# Minibinder mutations against a bacterial ADP-ribosylation/crystallin J1 protein

This site on bacterial ADP-ribosylation/crystallin J1 mixes aromatic rings with acidic and basic side chains, spread over helices, strands and loops. A binder has to cover nonpolar surface while accommodating charges that are costly to remove from water. All structures and binding outcomes here are computational predictions, and none comes from an experiment.

Target sequence: MKTVTCYRPLGQKELELVKQSDFKRWPPRLPEQPIFYPVTSEAYAIELTQWNVTDFGKGYVARFEVNKAFMDRFPIKTVGAKRHTEWWVPAEELEALNDNIVGHIDIIREYPQ

Starting 84-residue minibinder: MLLDITLLEVDPDAAVLRDEDGREHEVKNGGRVEITNKSGLRFLVAIAEYDPDEPDTVALMVRDLETMEPRPAAVRKGELVKIQ

Predicted structure:
Amino acid sequence: MKTVTCYRPLGQKELELVKQSDFKRWPPRLPEQPIFYPVTSEAYAIELTQWNVTDFGKGYVARFEVNKAFMDRFPIKTVGAKRHTEWWVPAEELEALNDNIVGHIDIIREYPQ
Amino acid sequence: MLLDITLLEVDPDAAVLRDEDGREHEVKNGGRVEITNKSGLRFLVAIAEYDPDEPDTVALMVRDLETMEPRPAAVRKGELVKIQ
């Protein structure tokens, strides 16, 4: 089975929810959040989580693997600069994405260091 | 997150954005401005990056105040950009 490596910047609140899932699941989106945004690169996630550090004092980066056949259903978008590539996963697909995570959600960066 | 904006002016010190109600917002480099969309959702907008070699473009960071999720956006002068 082939997998795709996904990254996500997150703050303390989302990390606590991920911890409550035993690092297995992303929490459901809020009503105003129609899209879940895994990003394609660690560098992009690190860049984004610095805004969490600036605004809240802490920022994290997660890495997780998703079944490739599932993840390939969703478009990759470039939203800022060329390096800012991410999947757009509809919120209603997030539970299916969670069911297709292989292994655990790994917290690979914490800021400040 | 649904914020519609048009970039009106930009230089190294500031950007001027127009929202969907026609209101103008100046965001200074290093600062934040709050913009409310038609649904009443509030966003903080900041300049993330300005490249003087691309003088009609600015990279923004937009943070939905309900979810606090940071989102980058590249906006070009004169074009309506939908930030999601």

Each trial makes one mutation in the binder and is compared with the best design so far. A mutation is carried forward only where stated.

## Trial 1: M to Q at position 61

Binder M61 extends from a strand to rest against the target's helical L48 and W51. With glutamine, predicted affinity is far lower. No reliable binding mode emerges, probably because a polar amide suits this hydrophobic patch poorly.

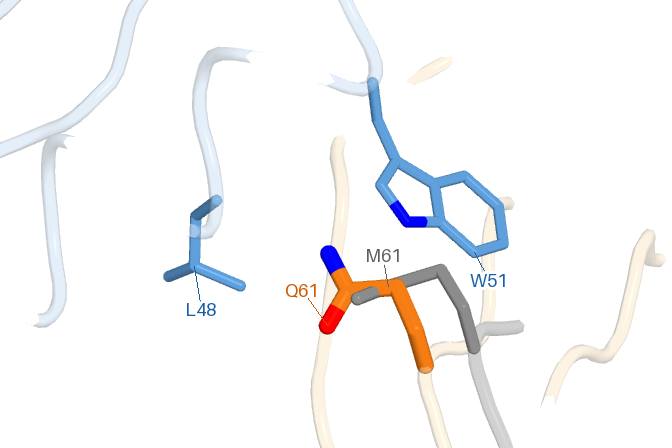
M to Q at position 61, with the old side chain gray, the new one orange, and target L48 and W51 blue. The close-ups each come from a single predicted structure, whose polar contacts are dashed; the discussion ignores those that don't recur across predictions.

## Trial 2: R to M at position 71

Binder R71, on the next strand, lies against target Y37 and forms a salt bridge with target E86. Methionine ranks far worse. The binder's placement becomes uncertain, suggesting that a long side chain without charge is insufficient.

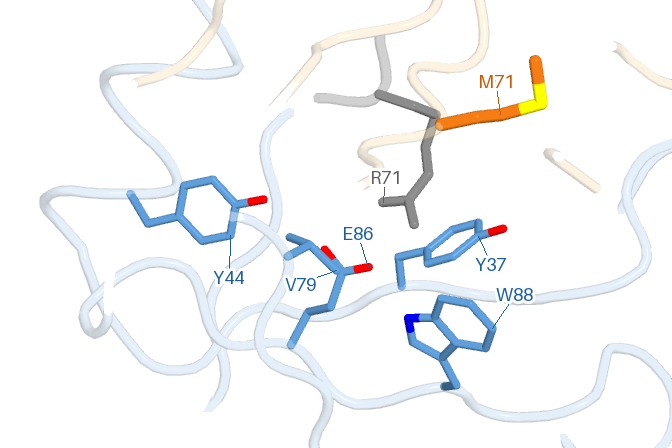
R to M at position 71, with target Y37 and E86.

## Trial 3: R to K at position 71

Lysine keeps the positive charge that R71 presents to target Y37 and E86. It comes out behind in the prediction. Both the packing and the salt bridge persist, so the difference may lie in arginine's longer reach and flat, hydrogen-bonding guanidinium group.

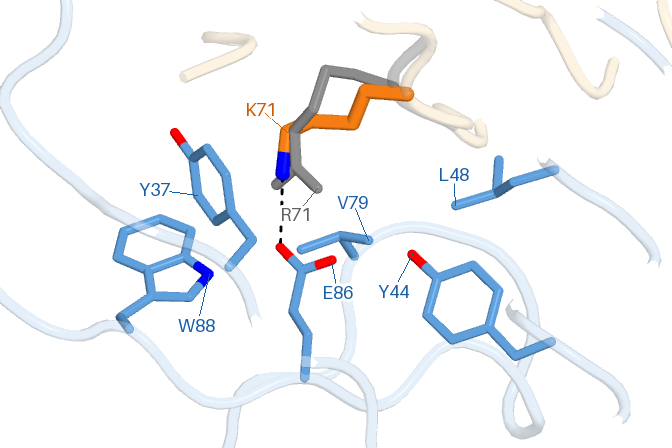
R to K at position 71, near target Y37, L48 and E86.

## Trial 4: R to L at position 71

A branched hydrocarbon replaces the arginine contacting target Y37 and E86. Predicted binding is greatly reduced. No dependable complex is modelled, plausibly because leucine cannot pair with the carboxylate.

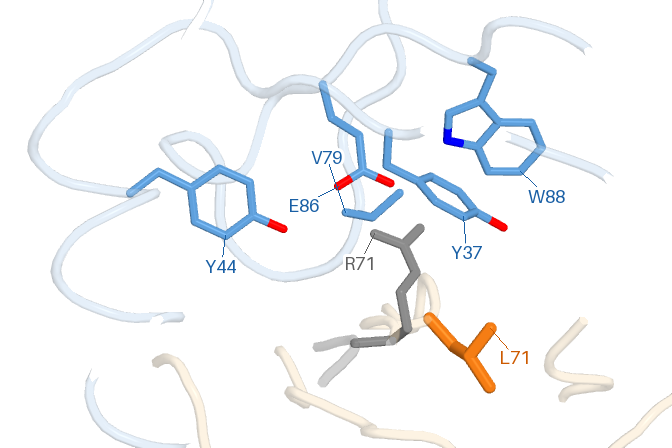
R to L at position 71, beside target Y37, V79 and E86.

## Trial 5: E to F at position 69

The binder's strand residue E69 forms salt bridges with target R8 and R29, hydrogen-bonds to Q33 and touches Y37. Phenylalanine ranks worse. Its ring meets target R8, P9 and Y37, but this packing apparently cannot replace the charge pairing. Elsewhere, binder D64 gains a hydrogen bond to target Q33, while binder R63 loses its bond to target N52.

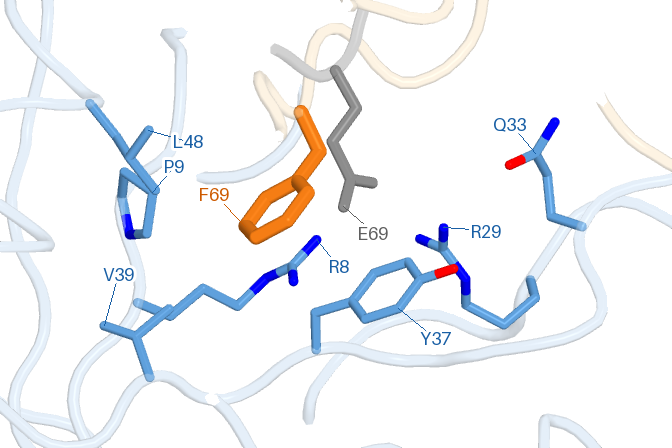
E to F at position 69, among target R8, P9, R29, Q33 and Y37.

## Trial 6: I to E at position 47

Binder I47, on a strand, only grazes target W51. With glutamate, the modelled interaction gets weaker. The new residue has no persistent target contact, and binder Q84 loses touch with target W88. These changes do not clearly explain the result.

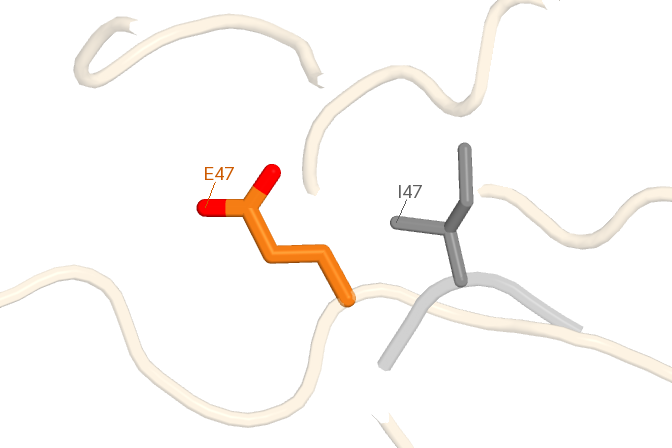
I to E at position 47, with no target residue near enough to draw.

## Trial 7: R to D at position 71

Aspartate shortens the side chain facing target Y37 and E86 and reverses its charge. Predicted affinity is much lower. D71 sits near the similarly charged E86, and the binder shifts, picking up contacts with target G80 and A81. Repulsion replacing attraction is the likely cause.

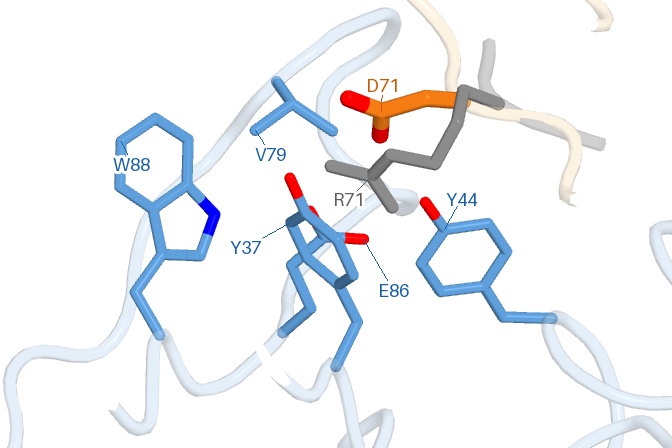
R to D at position 71, with target Y37, Y44 and E86.

## Trial 8: R to E at position 71

Glutamate puts a longer acid where arginine meets target Y37 and E86. The variant comes out far behind in the prediction. It has no well-defined placement, and the extra length presumably does nothing to relieve the charge mismatch.

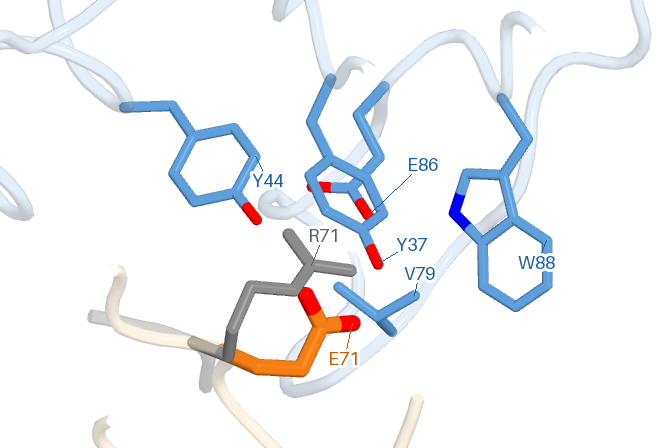
R to E at position 71, overlaid on the earlier design's pose, with target Y37 and E86.

## Trial 9: E to R at position 49

From its strand, binder E49 forms a salt bridge with R83 in a target loop. Reversing the charge makes the modelled interaction far weaker. The complex is not reliably predicted, likely because an attractive pair becomes a repulsive one.

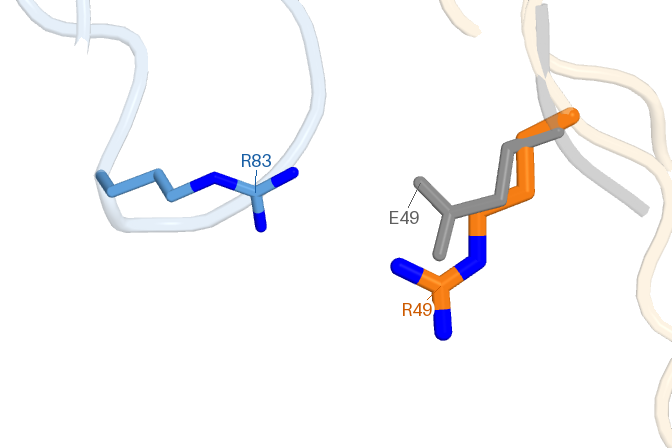
E to R at position 49, beside target R83.

## Trial 10: M to E at position 68

The binder's strand residue M68 leans on target F56. With glutamate, predicted binding is essentially unchanged, and methionine stays. E68 still touches F56 and also reaches target K13, so a nearby positive charge may offset the loss of hydrophobic character.

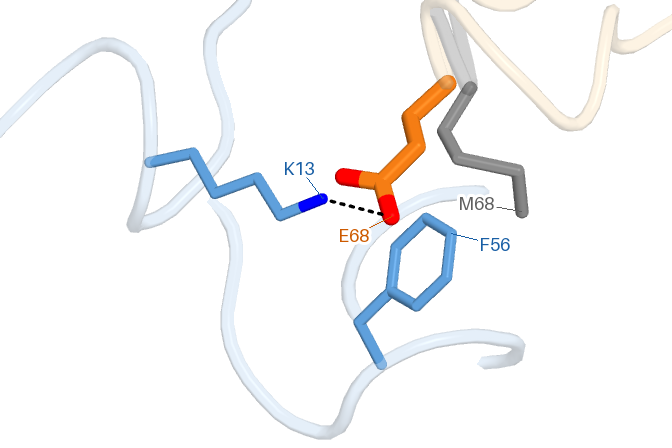
M to E at position 68, with target K13 and F56.

## Trial 11: Q to R at position 84

Q84, in the binder's terminal loop, has a backbone hydrogen bond with target Y37 and lies against target W88. Predicted affinity is higher with arginine, which is carried forward. R84 keeps the W88 contact without the hydrogen bond, and binder M61 loses contact with target L48. A cation beside an aromatic ring may help, but the contacts alone do not explain the gain.

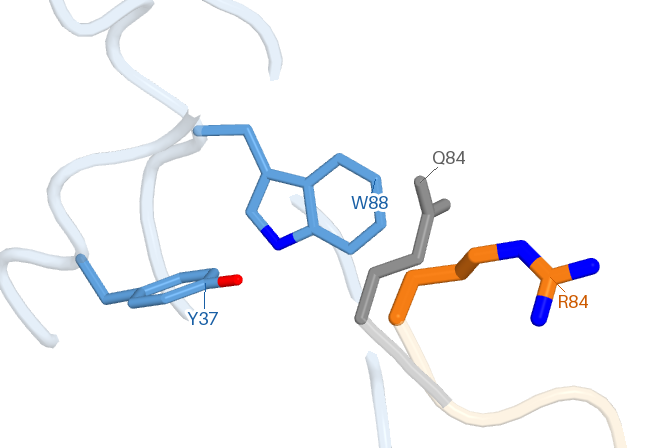
Q to R at position 84, near target Y37 and W88.

## Trial 12: M to A at position 61

In the best design so far, now carrying R84, binder M61 rests on target W51. Trimming it to alanine sharply reduces predicted binding. No convincing arrangement remains. Together with the glutamine result, this suggests a need for both reach and nonpolar character.

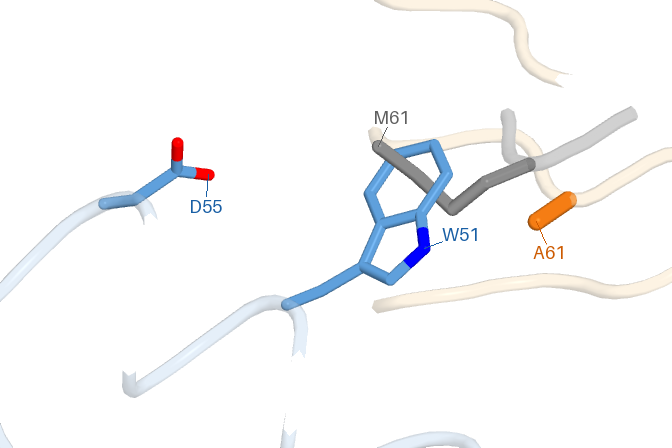
M to A at position 61, with target W51 and D55.

## Trial 13: R to W at position 71

Tryptophan brings a large ring system to the position contacting target Y37 and E86. It ranks far worse. The binding geometry is unresolved, and added aromatic surface seems no substitute for the salt bridge.

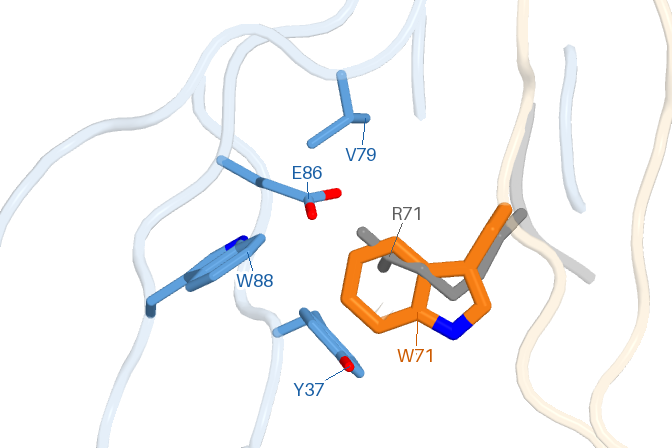
R to W at position 71, overlaid on the earlier design's pose, with target Y37, E86 and W88.

## Trial 14: R to F at position 71

Phenylalanine offers a smaller ring in place of the arginine at target Y37 and E86. The modelled interaction gets much weaker. Again the binder cannot be placed reliably, which points to missing charge more than to ring size.

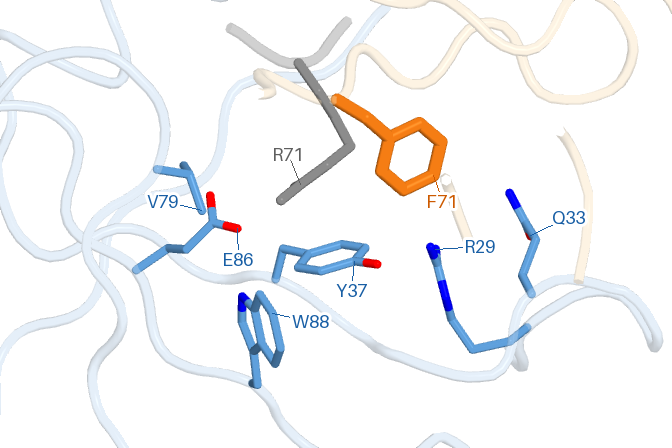
R to F at position 71, among target Y37, V79 and E86.

## Trial 15: E to Q at position 69

Glutamine keeps the shape of binder E69 but removes the charge that pairs with target R8 and R29. Predicted affinity is lower. Q69 hydrogen-bonds to target R8 and the Y37 backbone and touches P9. As with phenylalanine, neutral contacts appear to be worth less than the salt bridges.

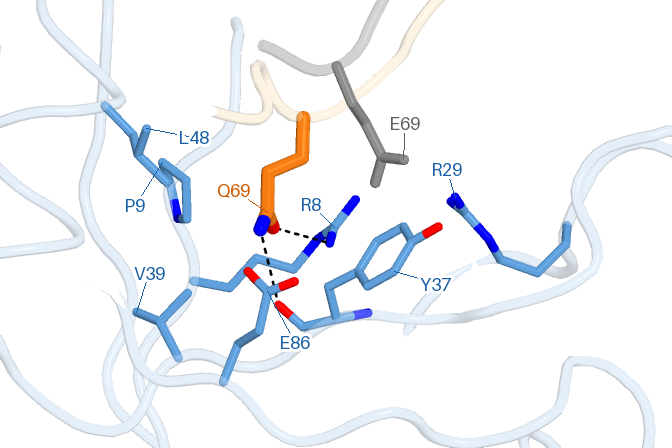
E to Q at position 69, with target R8, P9, R29 and Y37.

## Trial 16: P to A at position 72

Binder P72 sits in a strand against target Y44, L48, V79 and H84. Alanine comes out ahead in the prediction and is kept alongside R84. A72 still touches Y44 and H84 and adds a backbone hydrogen bond with Y44, plausibly because alanine has the amide hydrogen that proline lacks. Binder L44, E49 and A59 gain contacts with target W51, A81 and G80, respectively, while binder R63 parts from target F56 and binder R84 from target W88.

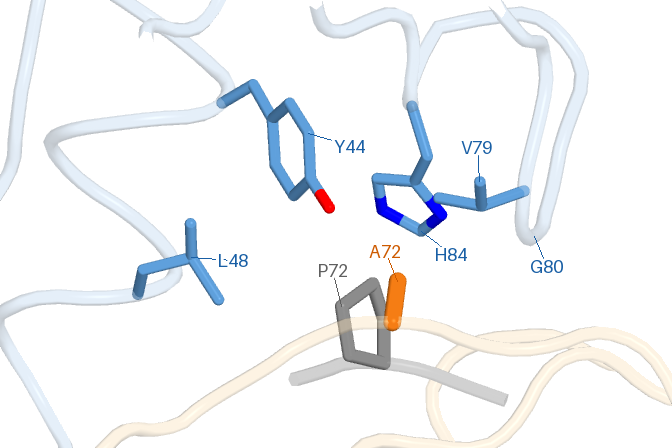
P to A at position 72, among target Y44, L48, V79 and H84.

## Trial 17: R to L at position 71

With A72 now beside it, binder R71 still contacts target Y37 and E86. Leucine ranks far worse in this background too. No trustworthy complex results, suggesting that the neighbouring hydrogen bond cannot compensate for losing the salt bridge.

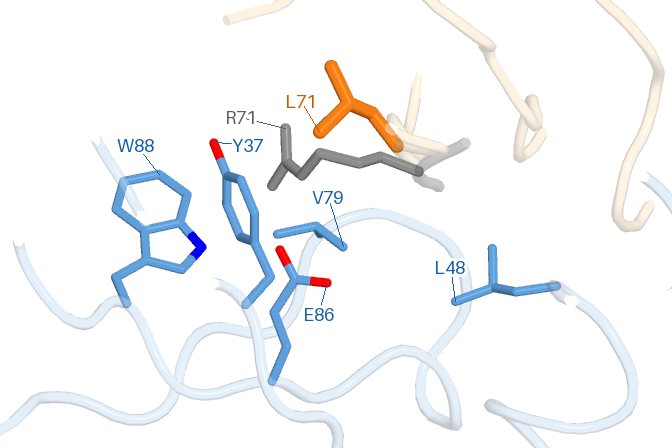
R to L at position 71, with target Y37, L48 and E86.

## Trial 18: A to T at position 59

The binder's strand residue A59 fits against target loop residues G80 and A81. Threonine reduces predicted binding. It only brushes target G80, A81 and H84, and binder L44, E49 and M61 lose contacts with target W51, A81 and E47, respectively. The larger, branched side chain may prevent close seating.

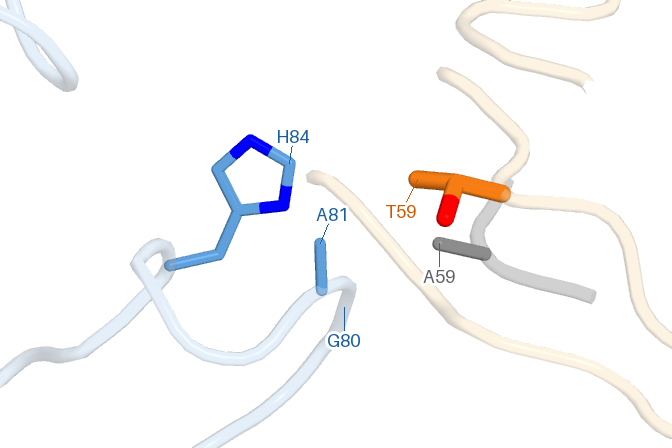
A to T at position 59, beside target G80, A81 and H84.

## The resulting design

The best design overall combines Q to R at position 84 with P to A at position 72. It ranks far better than the start, and its interface is predicted with confidence.

Final sequence: MLLDITLLEVDPDAAVLRDEDGREHEVKNGGRVEITNKSGLRFLVAIAEYDPDEPDTVALMVRDLETMEPRAAAVRKGELVKIR

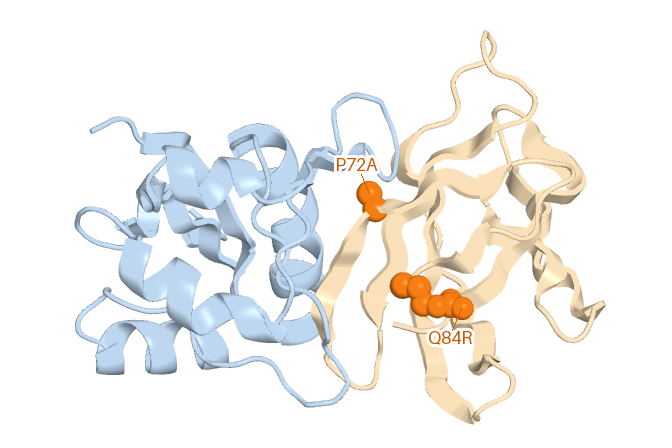
The whole final complex, with the target pale blue, the binder pale orange and the changed side chains, A72 and R84, as orange spheres.

## What this target wants from a binder

The predictions favor matched charges around a hydrophobic contact. Binder position 71 needs arginine against target Y37 and E86: lysine ranks worse, and every neutral or acidic replacement tried ranks far worse. Glutamate is preferred at position 49, opposite target R83, and at position 69, opposite target R8 and R29. At position 61, the long nonpolar methionine suits the patch around target W51.

The predictions also favor alanine at position 72, where the backbone can bond to target Y44, and at position 59, close to the target loop. Arginine is preferred to glutamine at position 84, although the reason is unclear and its final contact is a backbone hydrogen bond with target Y37. Position 68 accepts methionine or glutamate. Binder R32 and R63 pair with target D55, but their importance is untested.

The changes to avoid, on these predictions, are removing or reversing the matched charges, a short or polar residue at position 61, added bulk at position 59, and an acid at position 47.